# Fitting a nanobody to a MATH domain

This site on a MATH domain-containing protein from Euteleostomi poses a mixed chemical problem. Greasy side chains lie among charged ones and loops with exposed backbone, so a binder must bury hydrocarbon without leaving polar groups unpaired.

Target sequence: NPGPGFYTGKPGYKLCLRLHIQLPNSQRCANFISLFVHTMQGEYDSHLPWPFQGTIRLSILDQSEGLARQNHEEVMEAKPELLAFQRPTIHRNPKGFGYVTFMHLQALKQRTYVKDDTLLVRCEVVTRKILTNVRTDLLN

Starting nanobody: QVQLVESGGGLVQPGGRLRLSCAASGFTFRRALIQWYRQSPGTERELVAAIFLRSGIIDYGDSVKGRFTISRDNAKTTVYLEMNSLKPEDTATYYCSAIDGQFQYWGRGTQVTVSS

Numbering runs sequentially along each chain, not by an antibody scheme. All structures are models, and the effects on binding are computed estimates, untested by experiment. Replacements are always in the binder, and each trial modifies the current lead, initially the starting nanobody.

## Gln35→Arg + Arg54→Ile

Gln35 in CDR1 grazes target Arg28. Arg54 in CDR2 salt-bridges target Glu74 and hydrogen-bonds to His72 and the Glu73 backbone. Is this variant predicted to bind less well?

Yes, far weaker binding is predicted, and the lead stands. No reliable pose emerges. Isoleucine cannot make those polar bonds, and Arg35 may repel target Arg28.

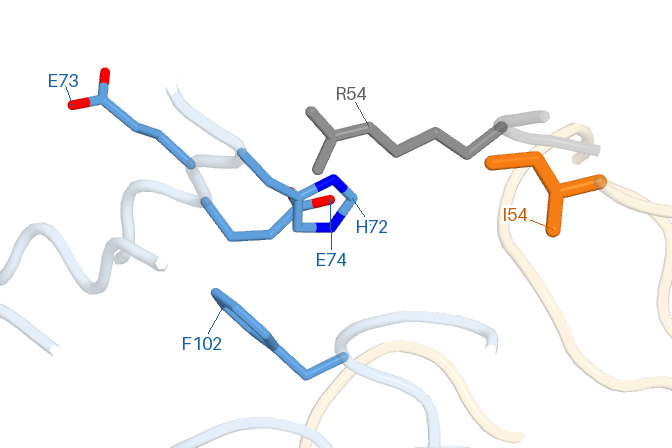
Arg54→Ile near target His72, Glu73 and Glu74, with the old side chain gray, the new one orange and target residues blue. The close-ups each come from a single predicted structure, whose polar contacts are dashed; the text follows the consensus of the predictions, so the two can differ.

## Gly101→Tyr + Gln102→Val

In CDR3, Gly101 pairs backbones with target Val100. Gln102 rests on target Phe36 and Phe97 and hydrogen-bonds to the Gly96 and Gly98 backbone. Is this pair bad news for predicted binding?

No, the prediction is good news, and this becomes the current lead. Tyr101 packs against target Lys79, Phe97 and Tyr99, Val102 against Phe36, Phe97 and Gly98, and both backbone pairings survive. Binder Phe103 also reaches target Phe97. Covering this aromatic patch probably outweighs the polar bonds lost by binder Gln102 and Arg31.

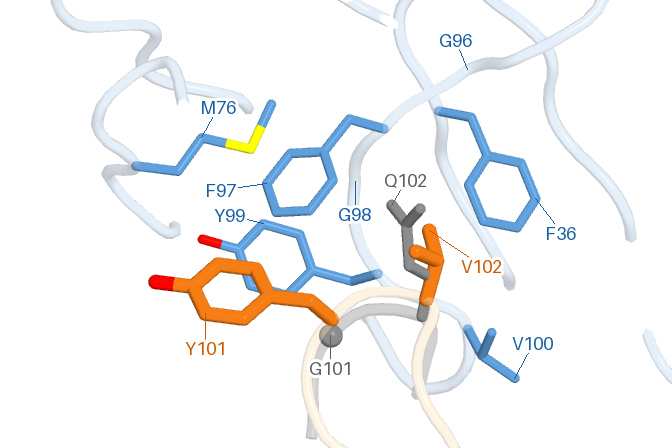
Gly101→Tyr + Gln102→Val beside target Phe36, Phe97, Tyr99 and Val100.

## Arg54→Tyr + Ile99→Leu

Arg54 engages target His72, Glu73 and Glu74, while Ile99 in CDR3 touches target Cys29 and Val100. What is the predicted consequence?

Modelled binding is reduced, so the lead is kept. Tyr54 retains only packing on target His72, and Leu99 only on Val100. Binder Arg31 picks up a salt bridge to target Glu74, apparently too little compensation.

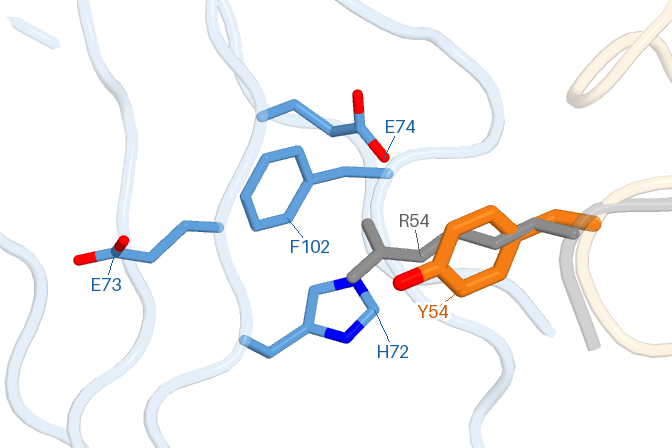
Arg54→Tyr near target His72, Glu73 and Glu74.

## Leu33→Ile + Arg54→Tyr + Ile57→Leu

Leu33 in CDR1 lies on target Phe32 and Thr101, Arg54 pairs with target Glu74, and Ile57 in CDR2 meets target His104 and Gln106. Are these replacements expected to strengthen binding?

No, they are predicted to weaken it greatly, and are discarded. The model finds no dependable placement. Shifting the branch points of two side chains may spoil their fit, compounding the lost charge.

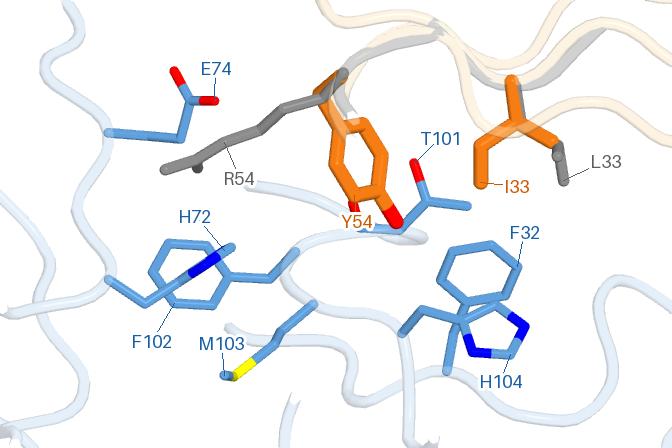
Leu33→Ile + Arg54→Tyr, overlaid on the lead's pose, near target Phe32, Glu74 and Thr101.

## Arg30→Lys + Arg31→Lys + Asp59→Thr

In CDR1, Arg30 salt-bridges target Glu74, and Arg31 brushes Glu74, Tyr99 and Thr101. Asp59 in CDR2 skims target Asn31. Is this variant expected to bind less well?

Yes, much less well in the prediction, and the lead stays. The pose is uncertain. Both lysines preserve positive charge and the other old contacts were light, so the contacts do not explain the drop.

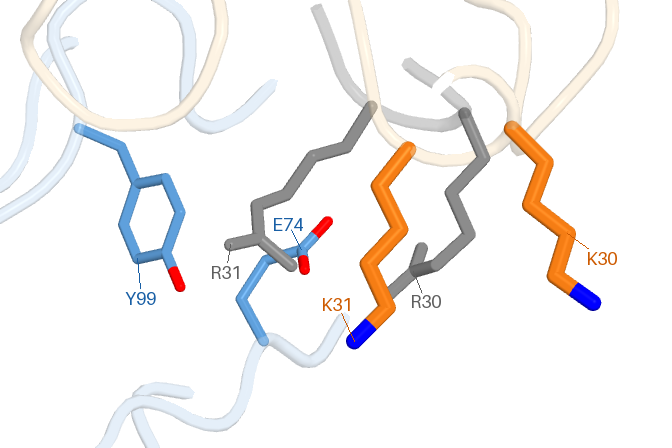
Arg30→Lys + Arg31→Lys near target Glu74 and Tyr99.

## Arg54→Leu + Tyr101→Phe

Arg54 bonds to the target's His72–Glu74 stretch, and Tyr101 leans on target Lys79, Phe97 and Tyr99. Does this pair spell trouble for modelled binding?

Yes, serious trouble is predicted, and neither replacement is kept. No convincing complex forms. Leucine forfeits the salt bridge and phenylalanine lacks the hydroxyl, but their costs cannot be separated.

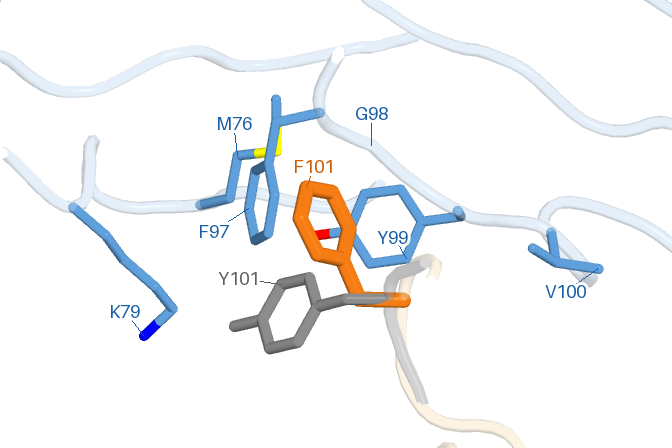
Tyr101→Phe, overlaid on the lead's pose, near target Lys79, Phe97 and Tyr99.

## Arg31→Lys + Ile58→Ser

Arg31 sits lightly against target Glu74, Tyr99 and Thr101. Ile58 in CDR2 has no lasting target contact. How does modelled binding respond?

It falls sharply, leaving the lead in place. Lys31 gains a salt bridge to target Glu74, but the pose shifts and binder Arg54 stops packing on target His72. Ser58 makes no steady contact either, so the isoleucine may have been supporting CDR2 from within.

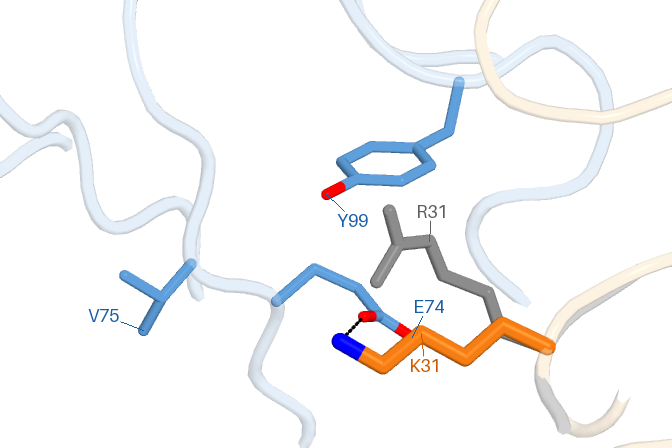
Arg31→Lys near target Glu74, Val75 and Tyr99.

## Phe52→Met + Tyr101→Phe + Phe103→Arg

Phe52 in CDR2 covers target Phe32 and Thr101. Tyr101 and Phe103 share target Phe97, and Phe103 also touches target Leu82. Is tighter binding expected?

No, far weaker binding is predicted, and the variant is dropped. Its placement is unresolved. Losing two rings and putting a charge against a greasy patch are plausible causes.

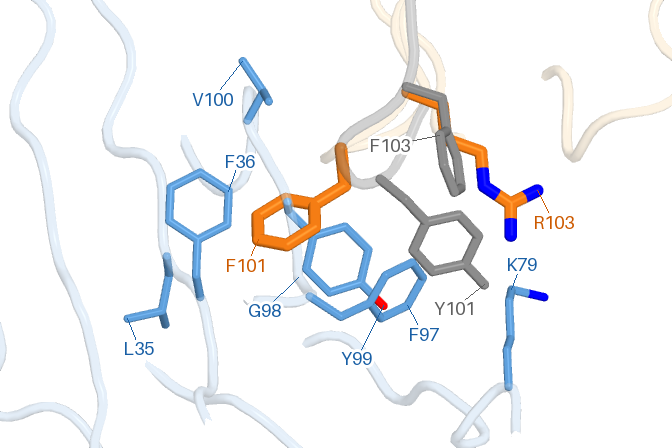
Tyr101→Phe + Phe103→Arg, overlaid on the lead's pose, near target Phe36, Lys79 and Phe97.

## Arg30→Asn + Ile99→Val + Gln104→Ile

Arg30 salt-bridges target Glu74, Ile99 touches target Cys29 and Val100, and Gln104 in CDR3 has no steady partner. Is poorer binding predicted?

No, better binding is predicted, and this becomes the current lead. Val99 packs on target Val100 and Thr101, and Ile104 on Arg28 and Val100. Framework Tyr37 now contacts target Arg28 and hydrogen-bonds to the Ser26 and Cys29 backbone. Closer seating against this loop may outweigh Asn30's lack of contact and Arg54's release of target His72 and Glu73.

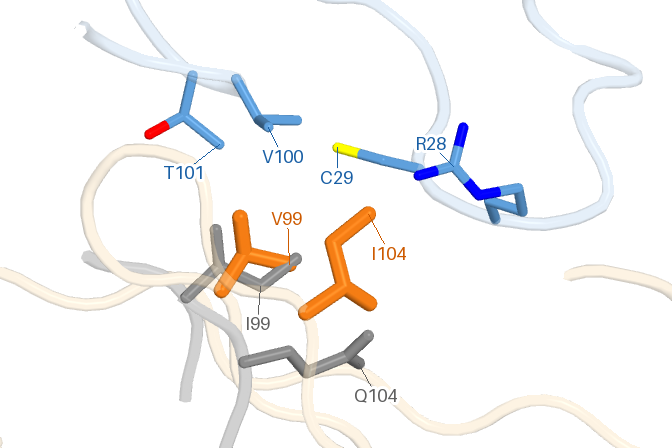
Ile99→Val + Gln104→Ile near target Arg28, Cys29, Val100 and Thr101.

## Tyr101→Ile + Val102→Ile + Phe103→Ala

These CDR3 residues surround target Phe97, also reaching Lys79, Phe36 and Leu82 respectively. Is replacing them bad news?

Yes, very bad news in the prediction, so the lead holds. No trustworthy pose appears. Removing both rings probably uncovers the hydrophobic patch, and Ile102 may crowd it.

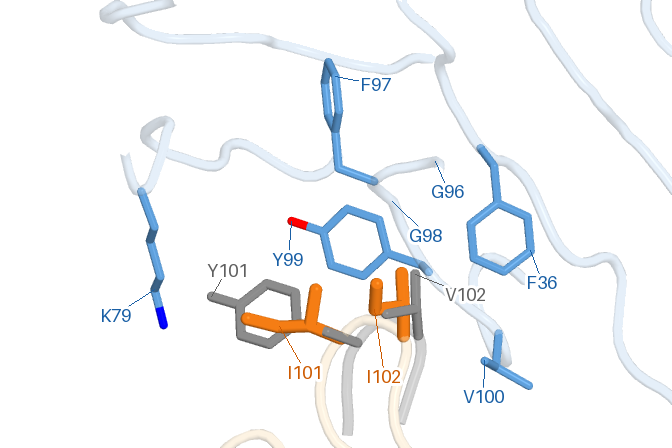
Tyr101→Ile + Val102→Ile near target Phe36, Lys79 and Phe97.

## Leu33→Tyr + Arg54→Lys + Ile104→Leu

Leu33 touches target Phe32 and Thr101, Arg54 pairs with target Glu74, and Ile104 rests on target Arg28 and Val100. What is the computed effect on binding?

It is reduced, and the lead is retained. Tyr33 adds contact with target Cys29 and Lys54 keeps the salt bridge, but Leu104 loses its hold. Binder Gln35 and Tyr37 lose hydrogen bonds to the target's Ser26–Cys29 loop, suggesting poorer seating there.

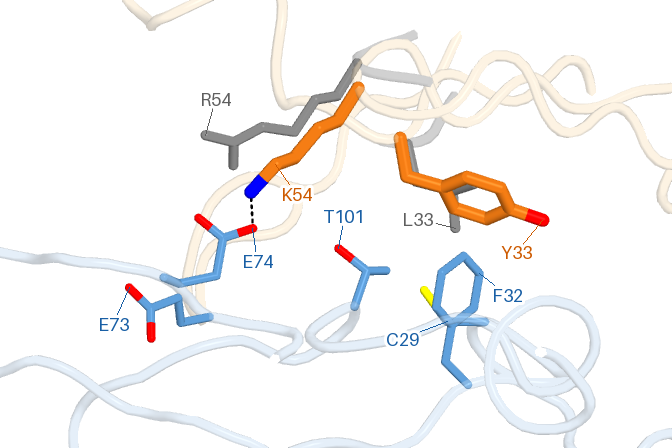
Leu33→Tyr + Arg54→Lys near target Cys29, Phe32, Glu74 and Thr101.

## Val99→Ile + Ile104→Gln

Val99 and Ile104 share target Val100, and also touch Thr101 and Arg28 respectively. Is restoring the starting residues expected to strengthen binding?

No, it is predicted to weaken it greatly, and the lead remains. Ile99 packs on target Arg28 and Val100, Gln104 only grazes Arg28, and binder Gln35 and Tyr37 lose bonds to that loop. Because Asn30 is still present, the earlier gain appears to need Val99, Ile104 or both.

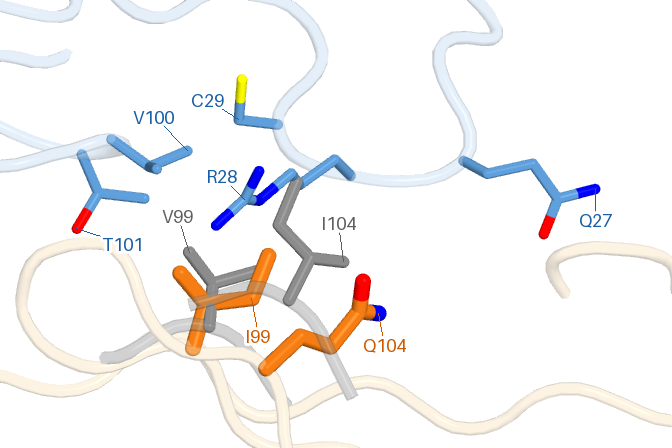
Val99→Ile + Ile104→Gln near target Arg28, Val100 and Thr101.

## Asp59→Phe + Val99→Leu + Tyr101→Ile

Asp59 now hydrogen-bonds to target Asn31 and His104. Val99 meets target Val100 and Thr101, and Tyr101 covers target Lys79, Phe97 and Tyr99. Is the variant expected to bind less well?

Yes, far weaker binding is predicted, so nothing carries forward. The model cannot settle on a pose. Phenylalanine cannot supply aspartate's hydrogen bonds, and both CDR3 replacements may disturb the packing.

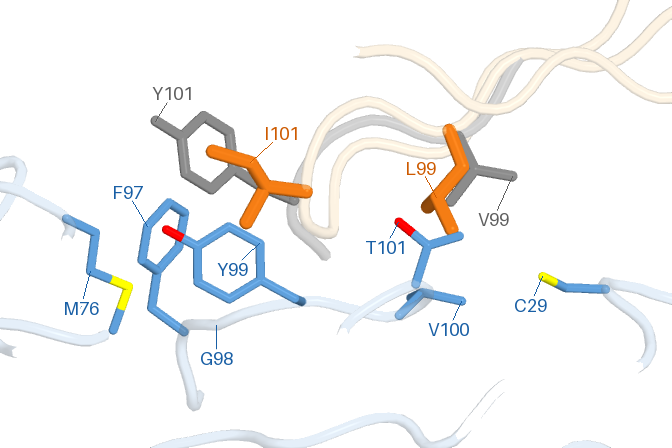
Val99→Leu + Tyr101→Ile, overlaid on the lead's pose, near target Phe97, Tyr99 and Val100.

## Asp59→Thr + Phe103→Tyr

Asp59 bonds to target Asn31 and His104, while Phe103 lies against target Leu82 and Phe97. Is this bad news for the interface?

Yes, a large loss is predicted, and the lead is unchanged. Thr59 has no steady contact, Tyr103 keeps only target Phe97, and binder Tyr37 loses bonds to the target's Ser26–Cys29 loop. Threonine may be a poor substitute for the carboxylate, and a hydroxyl may be unwelcome beside target Leu82.

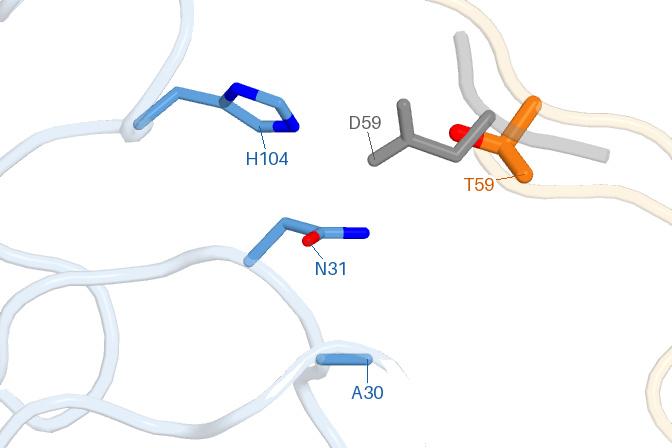
Asp59→Thr near target Ala30, Asn31 and His104.

## Gln35→Thr + Val102→Phe

Gln35 hydrogen-bonds to the backbone of target Arg28, and Val102 nestles against target Phe36, Phe97 and Gly98. What happens to predicted binding?

It drops steeply, and the variant is set aside. No credible pose is found. Threonine may be too short for its partner, and phenylalanine too bulky for valine's space.

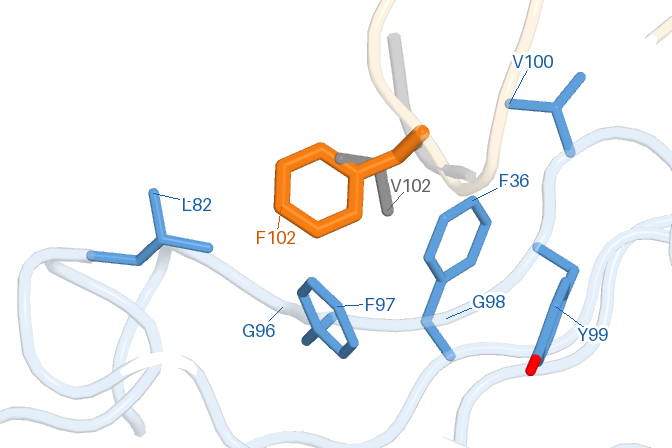
Val102→Phe near target Phe36, Phe97 and Gly98.

## Val99→Thr + Phe103→Val + Ile104→Ser

Val99 and Ile104 flank target Val100, and Phe103 covers target Leu82 and Phe97. Are these replacements likely to help modelled binding?

No, they are predicted to harm it severely, and the lead stays. The binding mode is undetermined. Each replacement is smaller or more polar, which likely erodes hydrophobic packing.

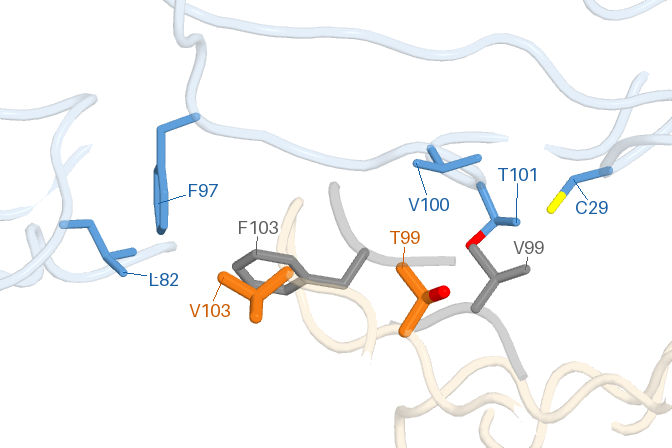
Val99→Thr + Phe103→Val near target Leu82, Phe97, Val100 and Thr101.

## Phe52→His + Asp59→Glu

Phe52 packs on target Phe32 and Thr101. Asp59 both packs against and hydrogen-bonds to target Asn31 and His104. Is this pair expected to loosen the binder's hold?

Yes, weaker binding is predicted, and the lead is kept. His52 touches only target Phe32, while Glu59 keeps the hydrogen bonds without the packing. Binder Gln35 and Tyr37 lose bonds to the target's Ser26–Cys29 loop. A looser fit seems to outweigh a regained salt bridge from binder Arg31 to target Glu74.

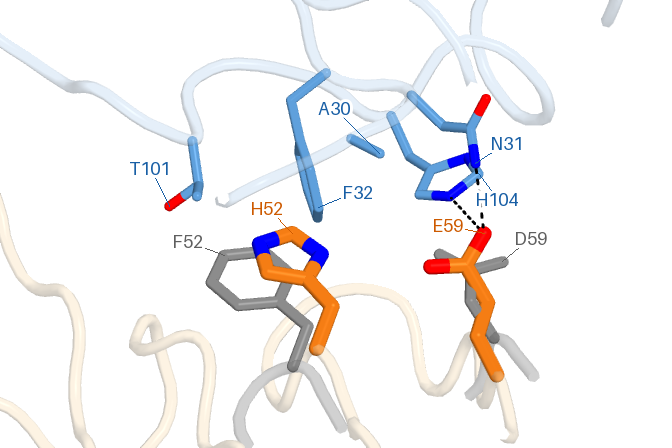
Phe52→His + Asp59→Glu near target Asn31, Phe32, Thr101 and His104.

## What this target wants

The best design carries Arg30→Asn + Ile99→Val + Gly101→Tyr + Gln102→Val + Gln104→Ile. It is predicted to bind far better than the start, with a confidently modelled interface.

Final nanobody: QVQLVESGGGLVQPGGRLRLSCAASGFTFNRALIQWYRQSPGTERELVAAIFLRSGIIDYGDSVKGRFTISRDNAKTTVYLEMNSLKPEDTATYYCSAVDYVFIYWGRGTQVTVSS

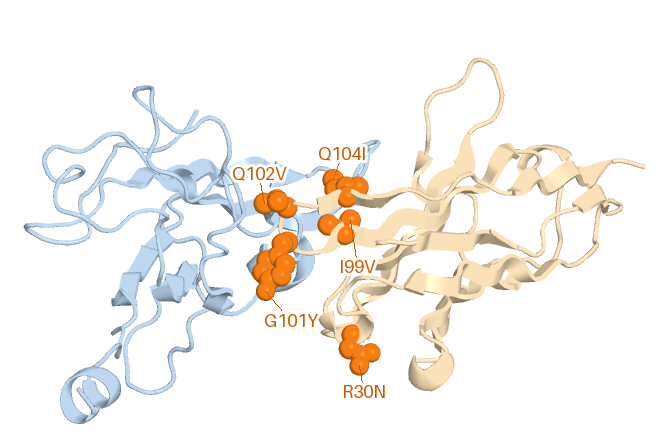
The final complex, with the target pale blue, the binder pale orange and side chains that differ from the start as orange spheres.

Every trial combines replacements, so preferences at single positions are inferences. The predictions favor a largely hydrophobic CDR3 that pairs backbones with target Gly98 and Val100. Around target Phe97, that means aromatic Tyr101 and Phe103 with compact Val102 between them. Against target Val100, it means the β-branched Val99 and Ile104.

Elsewhere, the models favor nonpolar Leu33 and Phe52 over target Phe32 and Thr101, a short acidic Asp59 at target Asn31 and His104, and positively charged Arg54 at target Glu74. Binder Gln35 and Tyr37 supply hydrogen bonds to the backbone of the target's Ser26–Cys29 loop.

The predictions argue against stripping rings from CDR3, adding polarity or much bulk to its packing positions, removing the charge at binder position 54 or 59, and loosening the hold on that loop. An added salt bridge or a conservative-looking replacement is no guarantee of good predicted binding.